The binder covers a mostly greasy patch on the target, DUF3558 domain-containing protein from Lentzea guizhouensis. Neighboring strands offer aromatic and aliphatic side chains, loops rich in small residues border them, and charged side chains sit around the edges. The binder is a minibinder of 64 residues. Nothing here was measured in a laboratory: the structures and the outcomes alike are computed predictions.

Target sequence: MLSCVLTACTVLTPGKALKDPAFAGPYYGAPRDVAAFDPCKALPAEPEQWWMQKAVAPARPGTAIPGTCFHIFGTGGPRDVGVLVGVRAMPYDGEKAKFPDGHQAQFDGHTTYLFCGEDGTGAECTAWAALAPEQTLLVSTYQRGSSASAMLPTVQRYLLHVLERLPKAR

Starting binder sequence: MLTKEERKKKAKKLIKEADKKYSKSKKKIANGDVDDSDDLKEALVNIFISIFQARLVKLFYLKN

The two are predicted to dock like this:
């Protein structure tokens, strides 16, 4: 921590808008070994952090989005949190372009796009983090009876947890 | 790459499958066809999965 009080400085606030005239694309962070990454094992069945809950059921492959895995956390009730994890063989900018009302940020050196939706039945927030020119990490969270404002920190926490466990390239 | 028409057809199929799973699980609970707490939990998990999957299909295949 430089000259700031521990909690007074946040390095997670985006500061990499187009200030650098040579900057044209997303930051990809440290290279990742995506081939060694298993999305179904990306999140622990037993909580490792105070904000985590126990898995309700074994993680299972997503059928709608290839290469993803579906995790469910909670007690098996209406407040369960669903988390979808996977790496898309797609460019970050292509995913971002589909959702013009989202927000760009930086997480663990990866340019990340965050988009949330809600209605009267629940809310989801989705994060796309740039890993490489044709590799984008996808983390999406959903909870019944929730709001976009509640789910935004939720998707950020799951995203950071997944990024911490995503294997580094050698 | 899927065309816009192909995305809509796939989305319609996936949503129909999610709706069928949702209805089946809801009927199972409503009719009392759950034998124990594990059977009930499985039905509730399937309801949750069908809801979340339908929202994901709308987001990823039908947005834009």
């Amino acid at each position: 921590m430089l000259s700031c009080v521990l909690t007074a400085c946040t390095v997670l606030t985006p500061g990499k808008a187009l200030k650098d005239p040579a900057f044209a694309g997303p930051y990809y962070g440290a290279p990742r070994d995506v081939a060694a990454f298993d999305p179904c094992k990306a999140l622990p069945a037993e909580p490792e952090q105070w904000w985590m809950q126990k898995a309700v059921a074994p993680a299972r492959p997503g059928t709608a989005i290839p290469g993803t895995c579906f995790h469910i956390f909670g007690t098996g009730g209406p407040r369960d949190v669903g988390v979808l994890v996977g790496v898309r063989a797609m460019p970050y900018d292509g995913e971002k372009a589909k959702f013009p009302d989202g927000h760009q940020a930086q997480f663990d050196g990866h340019t990340t796009y965050l988009f949330c939706g809600e209605d009267g039945t629940g809310a989801e927030c989705t994060a796309w983090a740039a890993l490489a020119p044709e590799q984008t990490l996808l983390v999406s969270t959903y909870q019944r009876g929730s709001s976009a404002s509640a789910m935004l920190p939720t998707v950020q926490r799951y995203l950071l947890h997944v990024l911490e466990r995503l294997p580094k390239a050698r | 790459m899927l065309t816009k028409e192909e995305r809509k057809k796939k989305a319609k199929k996936l949503i129909k499958e999610a709706d069928k799973k949702y209805s089946k699980s809801k009927k199972k609970i409503a009719n009392g066809d759950v034998d124990d707490s594990d059977d009930l939990k499985e039905a509730l998990v399937n309801i949750f999965i069908s809801i979340f999957q339908a929202r994901l299909v709308k987001l990823f295949y039908l947005k834009n």

In the starting model, the binder's second helix did most of the work. Its Phe52 lay among the target's strand residues Phe70, Gly82, Val83, Ser140, Thr141 and Tyr142, with Phe48 and Ile49 nearby. Further along, Arg55 paired with the target's Asp119 and Glu124, and Phe60 packed against Ile65, Trp128 and Leu138. Leu14, on the first helix, touched the target's loop residue Ala64. Each mutant below was built on the current lead, the best-scoring design so far, and compared with it.

## Mutant 1: Phe52His and Lys63Arg

This mutant changed Phe52, in the middle of the interface, and Lys63, in the binder's tail. It scored below the starting design, so neither edit was kept. Phe52 had packed broadly across the target's strands; His52 kept Phe70, Gly82 and Tyr142 but lost Val83, Ser140 and Thr141. Arg63 still packed on the target's Phe99 and Phe115, and added a salt bridge with Asp101. A smaller, more polar ring probably suited the greasy site at 52 less well, though the two edits were not tested apart.

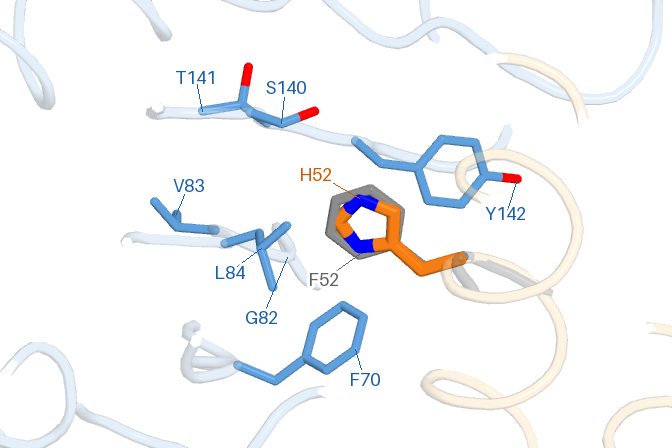
Phe52His beside the target's Phe70, Gly82, Val83, Leu84, Ser140, Thr141 and Tyr142, with the old side chain in gray, the new one in orange and the target's residues in blue. In every panel, a dashed line is a polar contact in that particular model; some don't hold up in repeat predictions, and the text doesn't count them.

## Mutant 2: Ile51Gln and Lys63Leu

Here Ile51, on the second helix, became polar while Lys63 became greasy. The pair scored level with the starting design, which stayed the current lead. Ile51 had packed on the target's Tyr142; Gln51 gave that up for a hydrogen bond to Arg144. Leu63 packed on Phe99 and Phe115, just as Lys63 had. One plausible reading is that the new hydrogen bond made up for the lost packing, but the edits came together and could have offset each other.

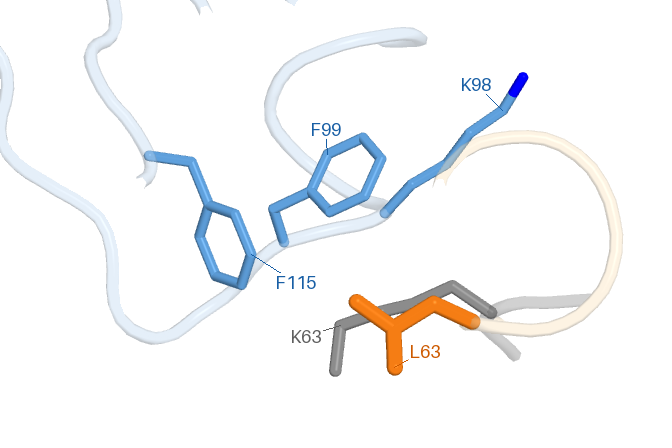
Lys63Leu beside the target's Lys98, Phe99 and Phe115.

## Mutant 3: Phe48Leu

A single edit replaced the aromatic ring at 48, on the second helix, with a smaller aliphatic side chain. It scored above the starting design and became the current lead, carrying Leu48 forward. Phe48 had packed on the target's Ile72, Asp80, Val81, Gly82, Tyr142 and Arg144. Leu48 kept only Ile72, Asp80 and Tyr142. Around it, the binder's Val45 picked up Ile72, Ile51 picked up Arg144 and Phe52 reached Leu84, while Lys41 let go of Val56. The contacts at 48 itself shrank, so they do not explain the gain; the small shifts nearby may have contributed.

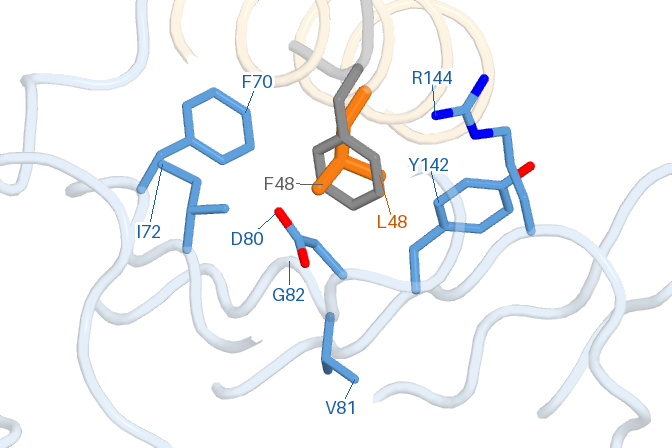
Phe48Leu beside the target's Phe70, Ile72, Asp80, Val81, Gly82, Tyr142 and Arg144.

## Mutant 4: Phe52Trp

Position 52 was edited again, this time to the largest aromatic side chain. The mutant scored level with the current lead, and Phe52 stayed. Trp52 packed on the same target residues as Phe52 had: Phe70, Gly82, Val83, Leu84, Ser140, Thr141 and Tyr142. Toward the end of the helix, the binder's Leu59 and Lys63 lost their packing on Phe115. The site seems able to hold a larger aromatic ring, with no predicted benefit from the extra size.

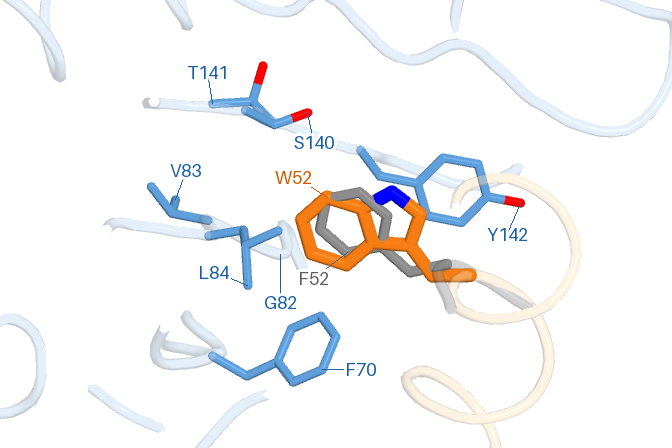
Phe52Trp beside the target's Phe70, Gly82, Val83, Leu84, Ser140, Thr141 and Tyr142.

## Mutant 5: Phe52Tyr

This edit kept the ring at 52 and added a hydroxyl group. Its score fell below that of the current lead, and it was dropped. Tyr52 still packed on the target's Phe70, Gly82, Ser140 and Tyr142, and it made hydrogen bonds to Ser140 and to the backbone of Ser140 and Thr141. In exchange it lost its packing on Val83, Leu84 and Thr141. The likely lesson is that the new hydrogen bonds did not repay the cost of putting a polar group into a greasy site.

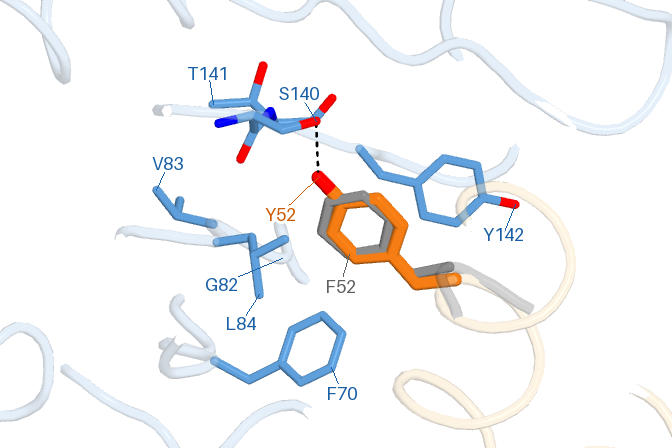
Phe52Tyr beside the target's Phe70, Gly82, Val83, Leu84, Ser140, Thr141 and Tyr142.

## Mutant 6: Ile49Leu

At position 49, on the second helix, one aliphatic side chain was swapped for another of the same size. The score was level with the current lead, so Ile49 remained. Both side chains packed on the target's Arg60, Phe70 and Ile72. This is what one would expect if greasy bulk matters here more than its exact branching.

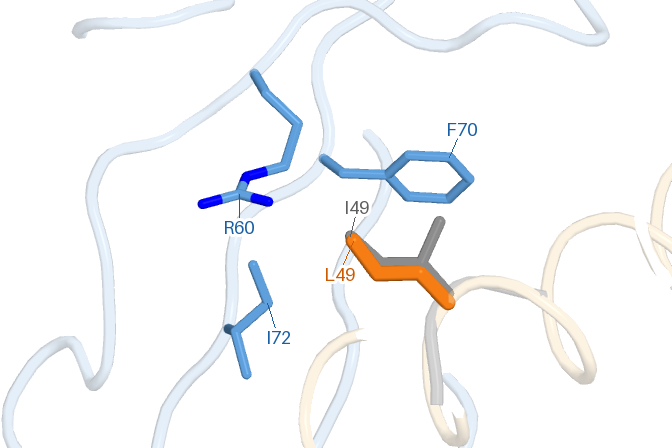
Ile49Leu beside the target's Arg60, Phe70 and Ile72.

## Mutant 7: Leu14Gln and Lys63Thr

One edit fell on the first helix and the other in the tail. Together they scored below the current lead, and both were discarded. Leu14 had packed on the target's Ala64; Gln14 instead made a hydrogen bond to the backbone of Thr63. Lys63 had packed on Phe99 and Phe115, whereas the shorter Thr63 of the binder held no steady contact with the target. Greasy contact was lost at both ends, which may account for the drop, but the share of each edit is unknown.

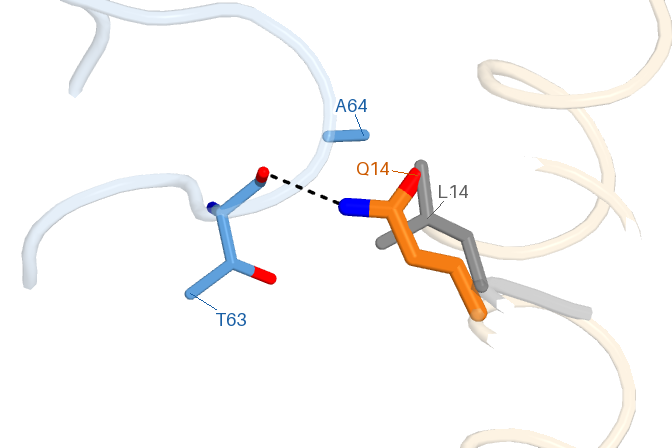
Leu14Gln beside the target's Thr63 and Ala64.

## Mutant 8: Leu48Glu

Leu48, gained earlier, was replaced by a negatively charged side chain. The mutant came out level with the current lead, and Leu48 stayed. Glu48 kept its packing on the target's Ile72, lost Asp80 and Tyr142, and formed a salt bridge with Arg144. The opposite charges of Glu and Arg probably compensated for the lost packing.

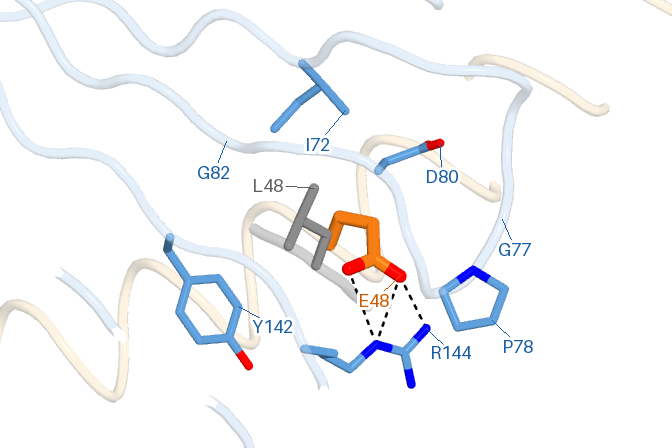
Leu48Glu beside the target's Ile72, Gly77, Pro78, Asp80, Gly82, Tyr142 and Arg144.

## Mutant 9: Phe52Ser

This edit removed the ring at 52 altogether, leaving a small polar side chain. The score dropped far below the current lead, and Phe52 was retained. Ser52 touched only the target's Phe70 and Tyr142, losing Gly82, Val83, Leu84, Ser140 and Thr141. Nearby, the binder's Gln53 gained hydrogen bonds to the backbone of Thr63 and Ala64, yet the score still fell. Ser is probably too small and too polar to fill the space Phe52 had occupied.

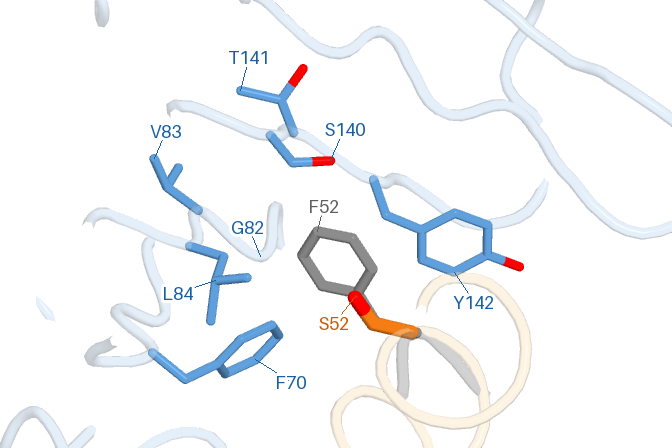
Phe52Ser beside the target's Phe70, Gly82, Val83, Leu84, Ser140, Thr141 and Tyr142.

## Mutant 10: Leu14Glu and Leu48Phe

The first helix received a charge at 14, and position 48 went back to Phe. The pair scored level with the current lead, which was left unchanged. Glu14 lost the packing on the target's Ala64 and found no steady partner. Phe48 packed on Ile72, Asp80, Val81, Gly82 and Tyr142, more of the target than Leu48 had reached. Elsewhere, the binder's Asp19 formed a salt bridge with Arg144. Gains and losses may have balanced, but the pairing hides what either edit did alone.

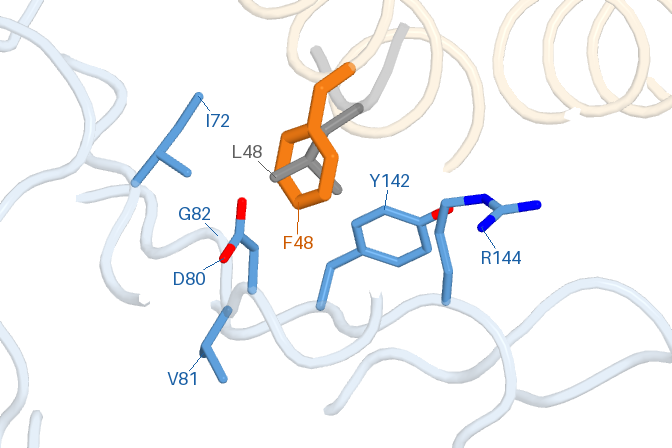
Leu48Phe beside the target's Ile72, Asp80, Val81, Gly82, Tyr142 and Arg144.

## Mutant 11: Lys63Pro

The tail residue Lys63 was edited by itself. The result was level with the current lead, and Lys63 stayed. Lys63 had packed on the target's Phe99 and Phe115; Pro63 made only slight contact with Lys98 and Phe99. Contact at this outer position therefore seems to add little to the predicted binding.

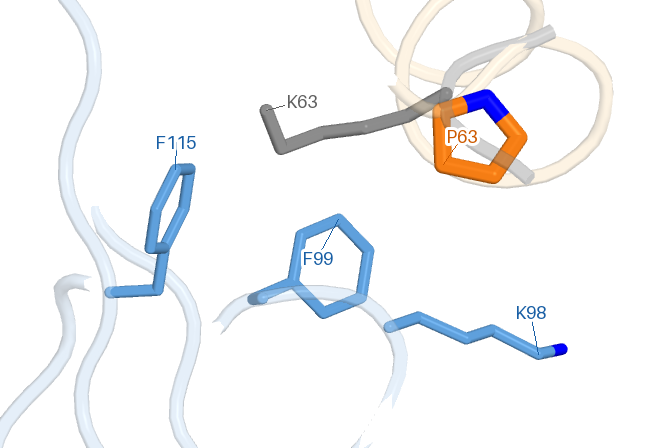
Lys63Pro beside the target's Lys98, Phe99 and Phe115.

## Mutant 12: Glu42Leu and Lys63Leu

Two charged residues, one on the second helix and one in the tail, both became Leu. The mutant scored far below the current lead, and neither edit was kept. Glu42 had formed a salt bridge with the target's Arg60, and Lys63 had packed on Phe99 and Phe115. The prediction did not settle on a reliable placement for this mutant, so its new contacts cannot be read. They offer no explanation for the fall, and the pair leaves the blame unassigned.

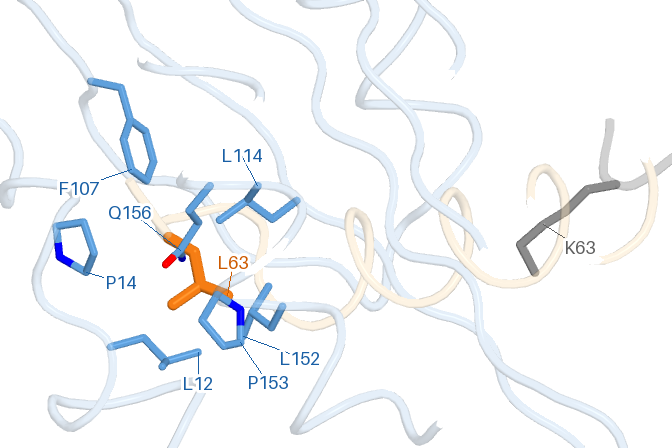
Lys63Leu, with the mutant laid onto the earlier design's pose, beside the target's Leu12, Pro14, Phe107, Leu114, Leu152, Pro153 and Gln156.

## Mutant 13: Tyr61Arg

Tyr61, near the end of the second helix, was exchanged for a long, positively charged side chain. This put the score far below the current lead, and Tyr61 was kept. Tyr61 had both packed on the target's Ala64 and made a hydrogen bond to its backbone. Arg61 held no steady contact. Losing an aromatic ring that did both jobs, with no partner for the new charge, is the likely reason.

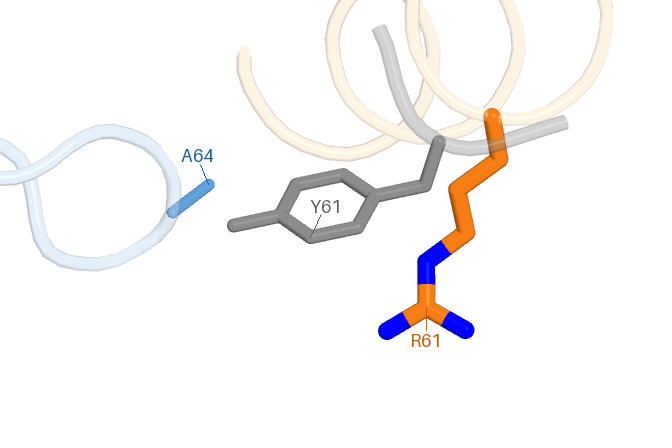
Tyr61Arg beside the target's Ala64.

## Mutant 14: Gln53Glu

This edit, on the second helix, barely altered the size of the side chain but gave it a negative charge. It scored above the current lead and took its place, so Glu53 was carried forward. Gln53 had made a hydrogen bond to the target's Thr63 and packed on Ala64. Glu53 kept the bond to Thr63, added hydrogen bonds to the backbone of Thr63 and Ala64, and packed on Thr63 and Phe70. The charge probably favored the richer hydrogen bonding.

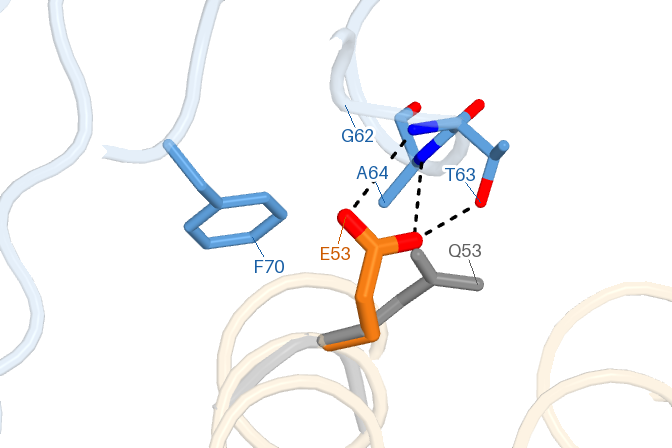
Gln53Glu beside the target's Gly62, Thr63, Ala64 and Phe70.

## Mutant 15: Leu44Glu and Val57Ala

Both edits lay on the second helix, one adding a charge and the other trimming a side chain. The pair scored above the current lead, and both edits were carried forward. Leu44 had only grazed the target's Gly76 and Gly77; Glu44 packed on both and formed a salt bridge with Arg144. Position 57 made slight contact with Ala64 before and after. The new pairing of opposite charges is a plausible source of the gain, but Val57Ala was never tested alone.

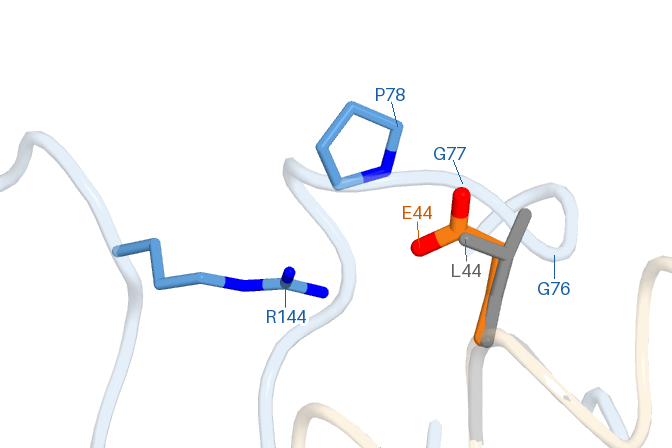
Leu44Glu beside the target's Gly76, Gly77, Pro78 and Arg144.

## Mutant 16: Glu42Lys

Here the charge at position 42 was reversed. The mutant scored level with the current lead, and Glu42 stayed. Glu42 had formed a salt bridge with the target's Arg60; Lys42, with the same charge as Arg60, made no steady contact. The binder's Asn46 gained a hydrogen bond to Arg60, which may have softened the loss.

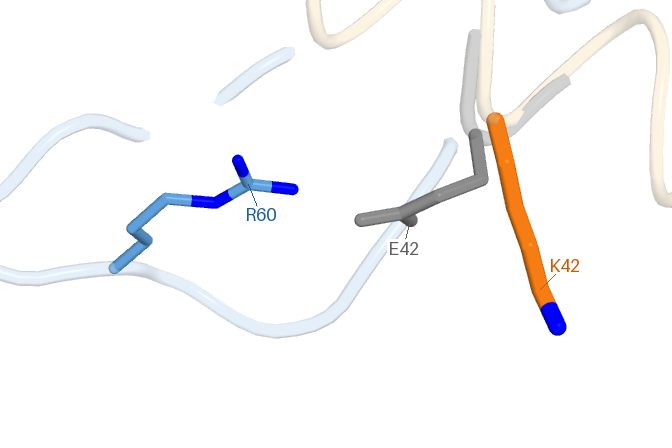
Glu42Lys beside the target's Arg60.

## The best design

The best design was mutant 15, which carried Phe48Leu, Gln53Glu, Leu44Glu and Val57Ala. Its predicted score was far above that of the starting design, and its modelled interface was confident.

Final binder sequence: MLTKEERKKKAKKLIKEADKKYSKSKKKIANGDVDDSDDLKEAEVNILISIFEARLAKLFYLKN

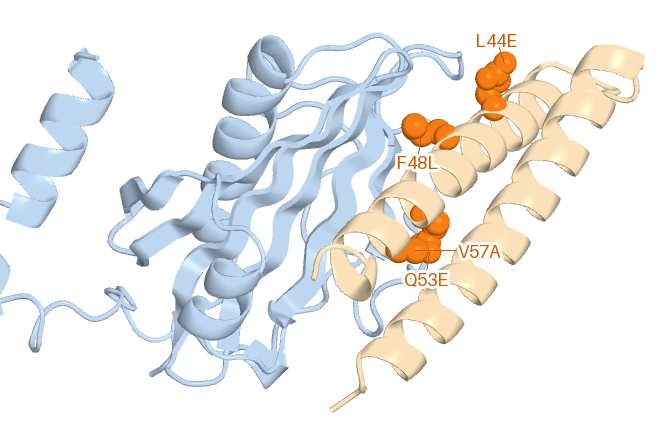
The whole final complex, with the target in pale blue, the binder in pale orange and the side chains that differ from the start as orange spheres.

## What this target wants from a binder

The predictions favor a greasy helix laid across the target's strands, with charged side chains placed where they find partners. At the center, position 52 wants a large, nonpolar aromatic: Phe and Trp scored level, while Tyr fell below and Ser far below. His also lost, though in a pair. Position 49 accepted Ile or Leu. Position 48 was more forgiving: Leu scored above Phe when tested alone, and Glu matched Leu.

Around that core, Glu53 was favored over Gln, meeting the target's loop at Thr63 and Ala64. Glu44 looks promising opposite Arg144, although its gain came together with Val57Ala. Tyr61 is best kept, since Arg there was strongly disfavored. The binder's Arg55, Leu56, Leu59 and Phe60 also make contacts in the final model, but they were never edited, so their importance is untested.

Position 63 needs little: Pro alone was level, and the losses involving this position came in pairs. Glu42 could become Lys without a predicted cost, so its salt bridge does not seem essential; Leu there appeared only in a failing pair and remains a risk. At 14, Gln belonged to a losing pair and Glu to a level one, so no firm rule follows. Above all, the predictions advise against small or polar replacements at 52, and against giving up the aromatic ring at 61.